Side chains at the interface of an antibody Fv and a MoaD family protein

The target is a MoaD family protein, or one domain of it: MIVKVKAFANLRKVFGGEMKVNLKEGAVLKDLLSPVFLPPKAAEAIIDNRSGNIKPSILILKNGRNIRFLGGLLAELEDGDEVSIFPPIGGG

The starting binder is an antibody Fv: VH: QVQLVQSGAEVKKPGASVKVSCKASGYTFAFYWLHWVRQAPGQGLEWMGYIFPAARIIKYNEKFKGKATMTSDTSASTAYMELSSLRSDDTAVYYCARDAHKDGAMDYWGQGTTVTVSS VL: DIVMTQSPSTLSASVGDRVTITCKASQSINTQLAWYQQKPGKAPKLLISDATNLQSGVPSRFSGSGSGTEFTLTISSLQPDDFATYFCQQPSDEGTTFGQGTKLEIK

In silico complex, binder last:
Amino acid sequence: MIVKVKAFANLRKVFGGEMKVNLKEGAVLKDLLSPVFLPPKAAEAIIDNRSGNIKPSILILKNGRNIRFLGGLLAELEDGDEVSIFPPIGGG
Amino acid sequence: QVQLVQSGAEVKKPGASVKVSCKASGYTFAFYWLHWVRQAPGQGLEWMGYIFPAARIIKYNEKFKGKATMTSDTSASTAYMELSSLRSDDTAVYYCARDAHKDGAMDYWGQGTTVTVSS
Amino acid sequence: DIVMTQSPSTLSASVGDRVTITCKASQSINTQLAWYQQKPGKAPKLLISDATNLQSGVPSRFSGSGSGTEFTLTISSLQPDDFATYFCQQPSDEGTTFGQGTKLEIK
Repeated sequence: MIVKVKAFANLRKVFGGEMKVNLKEGAVLKDLLSPVFLPPKAAEAIIDNRSGNIKPSILILKNGRNIRFLGGLLAELEDGDEVSIFPPIGGG
Repeated sequence: QVQLVQSGAEVKKPGASVKVSCKASGYTFAFYWLHWVRQAPGQGLEWMGYIFPAARIIKYNEKFKGKATMTSDTSASTAYMELSSLRSDDTAVYYCARDAHKDGAMDYWGQGTTVTVSS
Repeated sequence: DIVMTQSPSTLSASVGDRVTITCKASQSINTQLAWYQQKPGKAPKLLISDATNLQSGVPSRFSGSGSGTEFTLTISSLQPDDFATYFCQQPSDEGTTFGQGTKLEIK
């Protein structure tokens, strides 16, 4: 299956822009965010290496929905899904 | 400091419209959900909808579809809500509020805009 | 829609009392629940997110607990500043809803 990954703001520098990733059927968000599919600097920007969790300040949407409502790292992926990633920005 | 500053109080007649503004500062406006919540006199909080400017996402509570129109101007860091065909039961305080990201809670609120609809 | 039901609607208490406010969801919302305090003429203030996470600057006498469908807000020793109306919220991005509110009054 093919999943589109879009990065925003300064994350575009480490993602190289929009990516298409080919995953096995039944893959979850954790599989997509692994160093196997993402540039090492992109994975480091998003994942806390100590806990293996998404860094608290990173926002991830699947088809416009916050993944916290879709199972987090275990959110199921389907062919044609769009995953958007936003960095921490601003004074808050 | 994160701040949300809303436009001033409005007094309108039935059938008119009103546009409430919410100017954000201290954070990157486009990358946070901004909600609109109303509170009628002596009543609880009622969610009206949200906008997420960076992805051009707008979600309305079904109750307010056709009544409310939410827009934003990212270059001005300002959200707007227009209420049309005002009725006396649209009298309320209207709040804008920022979503905290982590858990969807609203961590910063505007001061509220009182809209009074009277004949 | 997920219906949030608070109890009691009004609570009278004295300074120093331990008070508990309950919020019930019409379906499981895991730990996805926030609590707000609102004083007259003021915007709501976020106290607790994700059922138990105390917000910065909120006194430690406030605590939250629960998961699934039942949640509680507890004030361990009531202070004069705590007389207000309290709201719970489920924050789904498909549509958020608030409880009807609990007014905490001085006895």

The target site includes strand residues Phe8, Leu59, Leu61 and Phe86, helix residues Arg68 and Phe69, and loops carrying Pro56, Ser57, Gly64 to Asn66, and Pro87 to Gly90. Binder residues are marked VH or VL and numbered sequentially along each chain. Every structure and binding effect described here is computed, not measured. Each variant is made from the parent, the best design up to that point, and compared with it.

VH Ala55, in CDR-H2, has no lasting contact with the target. Is binding lost with VH p.Ala55Leu? No, it is predicted to strengthen, and this variant becomes the parent. The leucine rests against target Phe8 and Phe86. Its longer nonpolar side chain probably covers aromatic surface that alanine cannot reach.

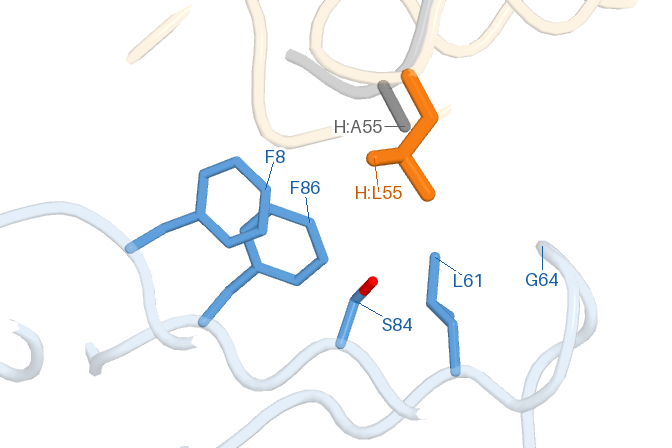
VH p.Ala55Leu, with the old side chain gray, the new one orange, and target residues including Phe8 and Phe86 blue. Each close-up shows one of several predicted models, with close polar atoms joined by dashes; the description keeps to bonds found in a majority of the models.

VL Asp93, in CDR-L3, touches target Arg65 and Phe69, forms a salt bridge with that arginine, and hydrogen-bonds to the target Asn66 backbone. Could you tell me whether VL p.Asp93Pro improves affinity? No, predicted affinity drops sharply, and the parent stays. The variant cannot be placed reliably on the target. Proline can supply neither polar interaction, which may be why it fares badly in this parent.

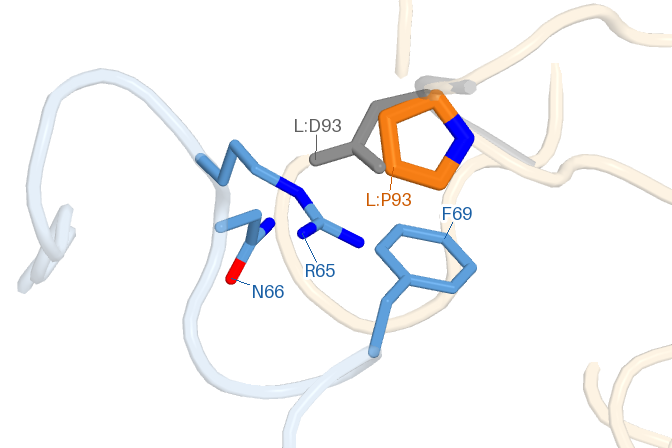
VL p.Asp93Pro with target Arg65, Asn66 and Phe69.

VL Gln32, in CDR-L1, lies against target Phe69. Is VL p.Gln32Phe an upgrade? Yes, a predicted upgrade, and it is carried forward. The phenylalanine contacts both target Arg68 and Phe69. An aromatic ring plausibly suits this helix because it offers a broad face to another ring and to arginine's flat end group.

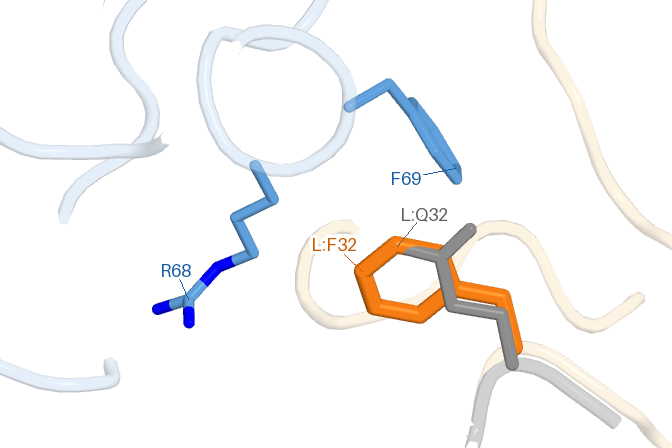
VL p.Gln32Phe with target Arg68 and Phe69.

VL Ser92, in CDR-L3, only grazes target Phe69. The VL p.Ser92Arg variant and the parent bind about equally: true or false? True, as modelled, so the parent is kept. The arginine makes fuller contact with target Phe69, and VH His101 gains a hydrogen bond to the target Ser57 backbone. The cost of restraining a long, charged side chain may offset these additions.

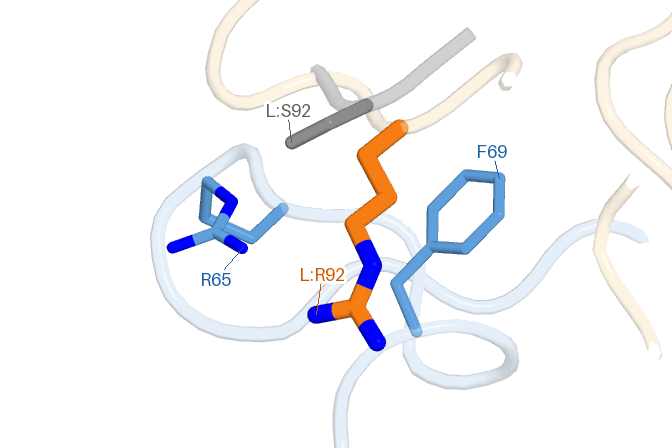
VL p.Ser92Arg with target Arg65 and Phe69.

VH Asp99, in CDR-H3, makes no consistent target contact. Is binding lost with VH p.Asp99Glu? No, computed binding improves, giving a new parent. Glutamate keeps the charge and reaches one carbon farther, just brushing target Asn66. Elsewhere, VH Thr28 gains contact and a hydrogen bond with target Gly90, and VH Phe31 meets target Pro87, while hydrogen bonds from VH Gly26 to target Gly91 and VH His101 to target Asn66 disappear. The benefit may come from the loops settling differently.

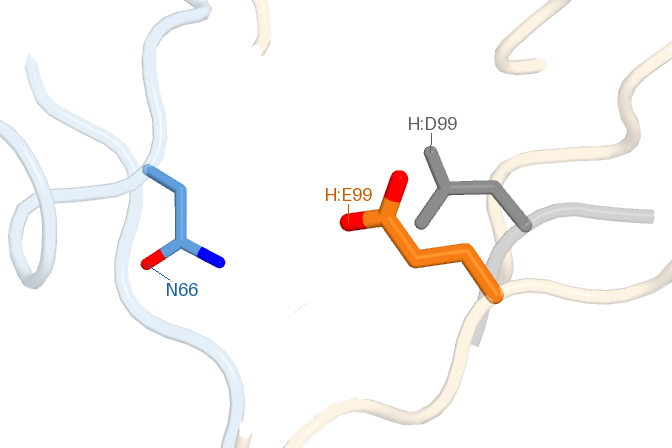
VH p.Asp99Glu with target Asn66.

VH Tyr32, in CDR-H1, leans on target Pro88 and hydrogen-bonds to its backbone. Would you say VH p.Tyr32Asp improves affinity? No, expected affinity drops, and tyrosine stays. The aspartate touches target Ile89 instead. VH Val2 picks up target Gly91, but VH Thr28 and Phe31 both let go of target Gly90. A short carboxylate probably cannot replace tyrosine's reach or its hydrogen-donating hydroxyl.

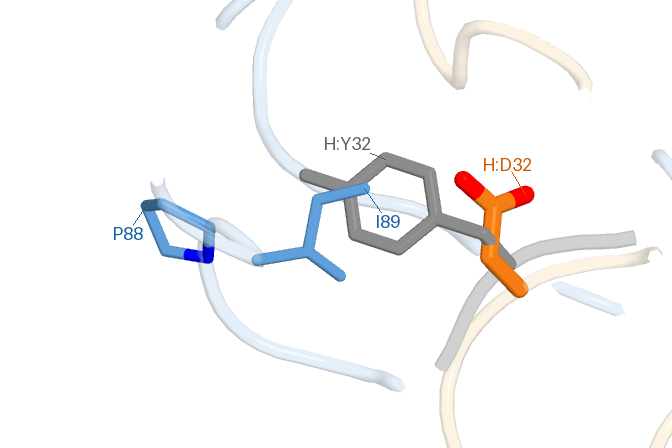
VH p.Tyr32Asp with target Pro88 and Ile89.

VL Asp50, in CDR-L2, forms a salt bridge with target Arg68. Is VL p.Asp50Ile an upgrade? No, a predicted downgrade, and it is set aside. Isoleucine finds no stable partner on the target. VH His101 gains a backbone hydrogen bond with target Arg68 and VL Pro91 settles against target Phe69, but these apparently do not repay the lost charge pairing.

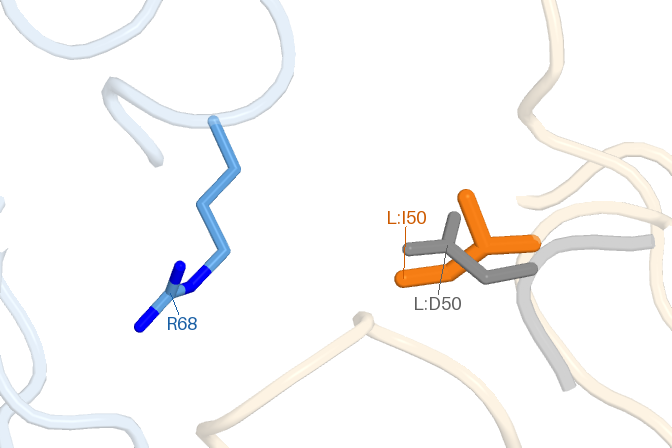
VL p.Asp50Ile with target Arg68.

VH Trp33, in CDR-H1, contacts target Leu61. In CDR-L3, VL Pro91 skims target Phe69, while VL Asp93 retains its links to target Arg65, Asn66 and Phe69. A variant combining VH p.Trp33Phe, VL p.Pro91Tyr and VL p.Asp93Pro binds about as well as the parent: true or false? False; it is predicted to bind better, and all three mutations are carried forward.

VH Phe33 still touches target Leu61, VL Tyr91 lies against target Phe69, and VL Pro93 meets target Arg65 and Phe69 without aspartate's polar bonds. Target Arg68 gains a backbone hydrogen bond with VH His101 but loses VL Phe32 and Asp50. No single mutation can take the credit. Still, the proline that fared badly alone is accommodated here, suggesting that its effect depends on its surroundings.

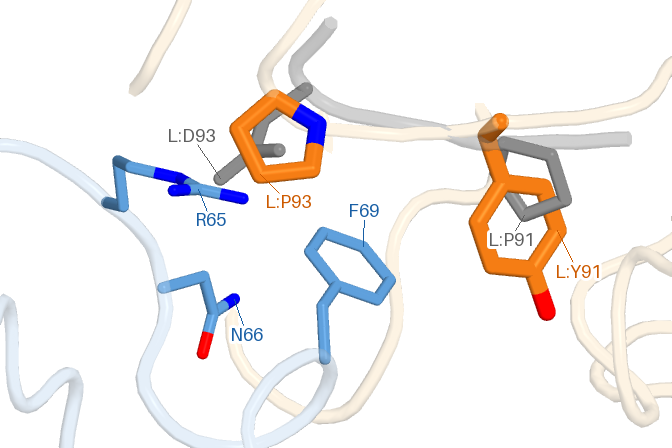
VL p.Asp93Pro and p.Pro91Tyr with target Arg65, Asn66 and Phe69.

VH Phe31, in CDR-H1, sits among target Phe8, Ala9, Phe86, Pro87, Ile89 and Gly90. Is binding lost with VH p.Phe31Val? Yes, modelled binding declines steeply, and the parent stands. Valine reaches only target Phe86. Contacts also vanish between VH Thr28 and target Gly90, VH Ala54 and target Phe86, and VH His101 and target Ser57. Valine seems too small to fill this nonpolar hollow.

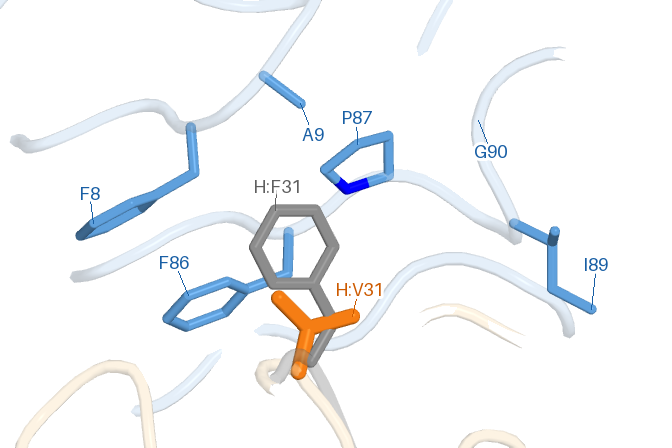
VH p.Phe31Val with target Phe8, Ala9, Phe86, Pro87, Ile89 and Gly90.

VH Ala54, in CDR-H2, touches target Phe86. Can you tell me whether VH p.Ala54Leu improves affinity? No, predicted affinity falls a long way, so alanine remains. Leucine contacts target Phe8 as well as Phe86, but VH Phe31 loses target Phe8. The larger side chain probably crowds a neighbour that is already well seated.

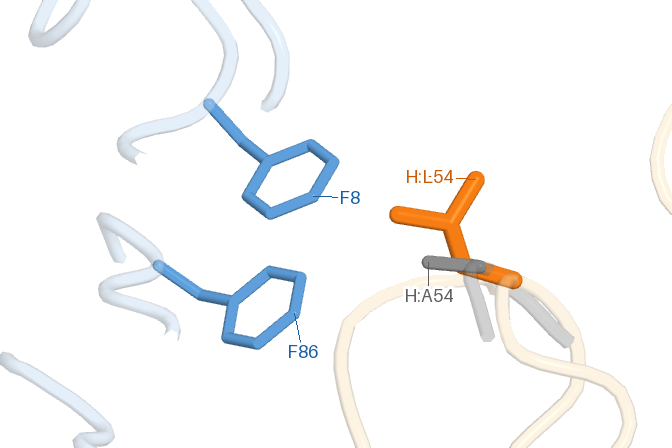
VH p.Ala54Leu with target Phe8 and Phe86.

VH Pro53, in CDR-H2, has no persistent target contact. In CDR-H3, VH His101 touches target Ser57 and Leu59, and VH Lys102 touches target Pro56; between them they make backbone hydrogen bonds with target Pro56, Ser57 and Arg68. Is the combination of VH p.Pro53Ala, p.His101Asn and p.Lys102Pro an upgrade? No, the prediction is more of a sidegrade, and the parent is unchanged.

VH Ala53 remains unengaged, VH Asn101 keeps target Leu59, and VH Pro102 meets target Ser57 and Arg68, with a backbone hydrogen bond to target Asn66. Target Arg68 also gains a salt bridge and hydrogen bond with VH Asp103, plus contact with VL Phe32. However, VH Thr28 and Phe31 release target Gly90, so gains and losses may cancel.

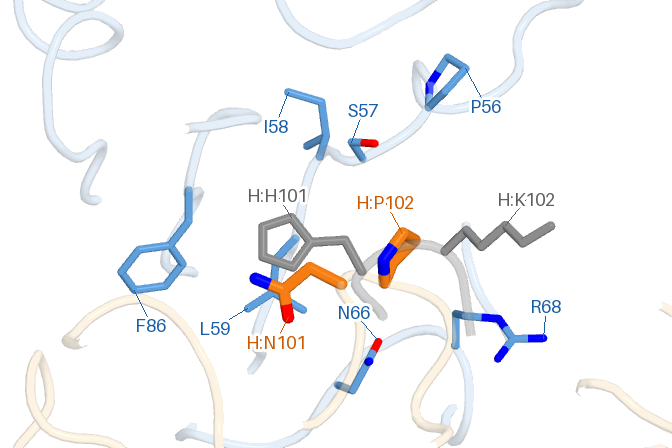
VH p.His101Asn and p.Lys102Pro with target residues including Pro56, Ser57, Leu59, Asn66 and Arg68.

VL Tyr91 rests on target Phe69. The VL p.Tyr91Pro variant, which restores the starting residue, binds about as well as the parent: true or false? False; it is computed to bind better and becomes the parent. Proline also contacts target Phe69, and VH Thr28 loses its packing against target Gly90. These contacts do not explain the gain, but the earlier triple mutant evidently does not need its tyrosine.

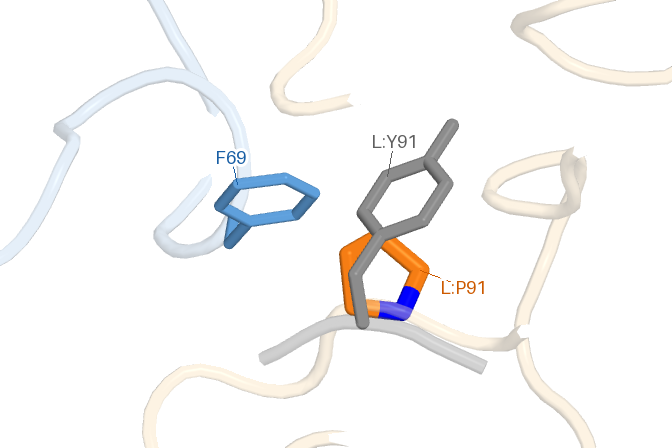
VL p.Tyr91Pro with target Phe69.

VH Phe33 touches target Leu61, VH Phe52 in CDR-H2 covers target Leu59, Leu61 and Phe86, and VL Phe32 meets target Phe69. Is binding lost with VH p.Phe33Asn, VH p.Phe52Leu and VL p.Phe32Glu together? Yes, predicted binding declines severely, and none is kept. No trustworthy bound arrangement emerges. Removing three rings from nonpolar contacts is a likely cause, though their shares cannot be separated.

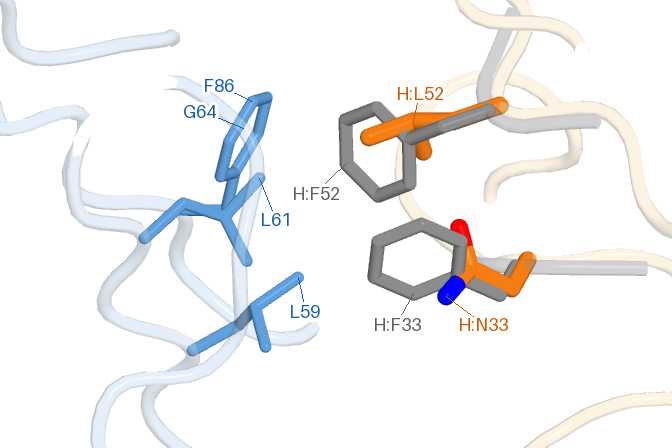
VH p.Phe52Leu and p.Phe33Asn with target Leu59, Leu61, Gly64 and Phe86.

VH Tyr32 still hydrogen-bonds to the target Pro88 backbone. Would you tell me whether VH p.Tyr32Arg improves affinity? No, modelled affinity drops greatly, and the parent holds. The arginine and VH Tyr27 touch target Ile89, and VH His101 gains backbone hydrogen bonds with target Pro56 and Asn66. But the bond to target Pro88 goes, VH Thr28 and Phe31 lose target Gly90, and VH Ala54 loses target Phe86. Since aspartate causes similar losses, tyrosine probably helps align CDR-H1 with this target loop.

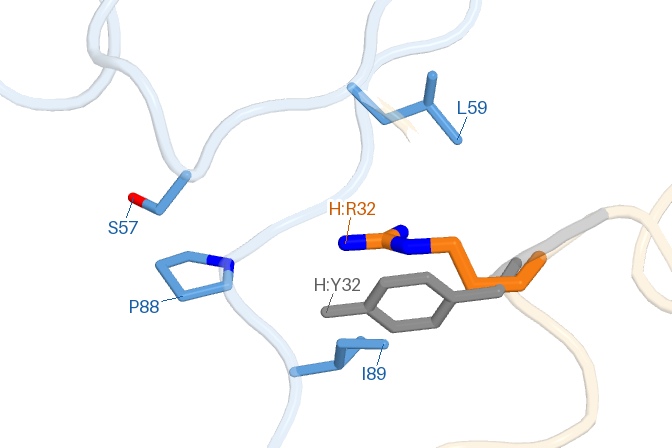
VH p.Tyr32Arg with target Ser57, Leu59, Pro88 and Ile89.

VH Phe33 lies against target Leu61. Is VH p.Phe33Val an upgrade? No, a large predicted downgrade, and phenylalanine stays. The variant's position on the target is too uncertain to assign contacts. Tryptophan and phenylalanine are both accommodated here, while the variants carrying valine or asparagine fare badly, suggesting a need for aromatic bulk.

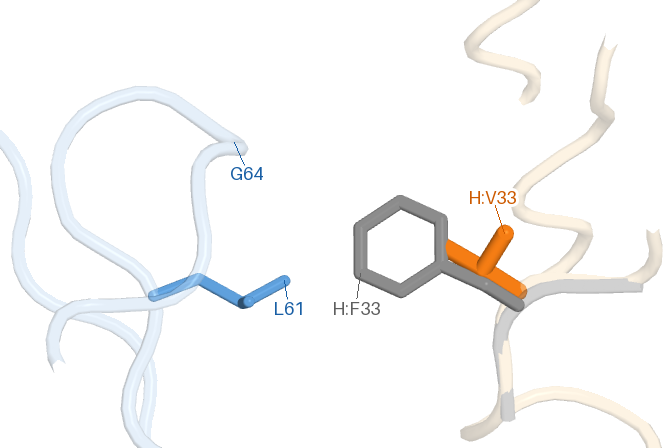
VH p.Phe33Val, laid onto the parent's pose, with target Leu61 and Gly64.

The best design overall is the parent left by VL p.Tyr91Pro, and it is predicted to bind far better than the start. It carries VH p.Trp33Phe, p.Ala55Leu and p.Asp99Glu, together with VL p.Gln32Phe and p.Asp93Pro.

Its sequence is: VH: QVQLVQSGAEVKKPGASVKVSCKASGYTFAFYFLHWVRQAPGQGLEWMGYIFPALRIIKYNEKFKGKATMTSDTSASTAYMELSSLRSDDTAVYYCAREAHKDGAMDYWGQGTTVTVSS VL: DIVMTQSPSTLSASVGDRVTITCKASQSINTFLAWYQQKPGKAPKLLISDATNLQSGVPSRFSGSGSGTEFTLTISSLQPDDFATYFCQQPSPEGTTFGQGTKLEIK

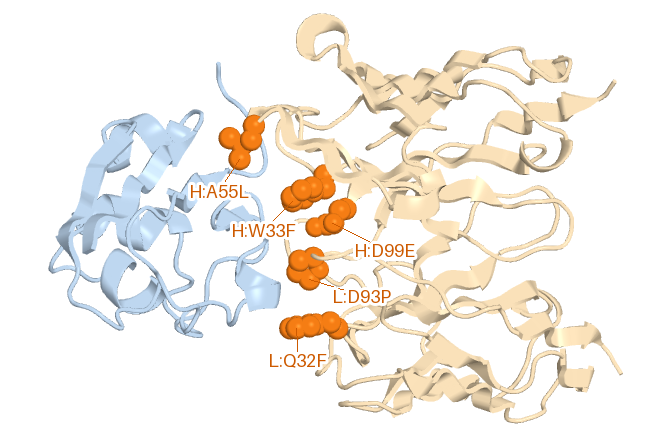
The final complex, with the target pale blue, the binder pale orange, and side chains that differ from the start as orange spheres.

The predictions favor a closely fitted nonpolar surface over target Phe8, Leu59, Leu61 and Phe86. That means aromatic rings at VH 31 and 33, leucine at VH 55, and a small residue at VH 54. VH Phe52 shares this surface, although it is never changed alone. Nearby, they favor tyrosine at VH 32, bonded to the target Pro88 backbone, and glutamate over aspartate at VH 99.

Around target Arg65, Arg68 and Phe69, they favor phenylalanine at VL 32, aspartate over isoleucine at VL 50, and proline over tyrosine at VL 91. Proline at VL 93 is supported only alongside other changes. They argue against shrinking VH 31 or 33 to valine, enlarging VH 54 to leucine, or putting either charge at VH 32, and against assuming that an added contact helps when it may cost a neighbour its own.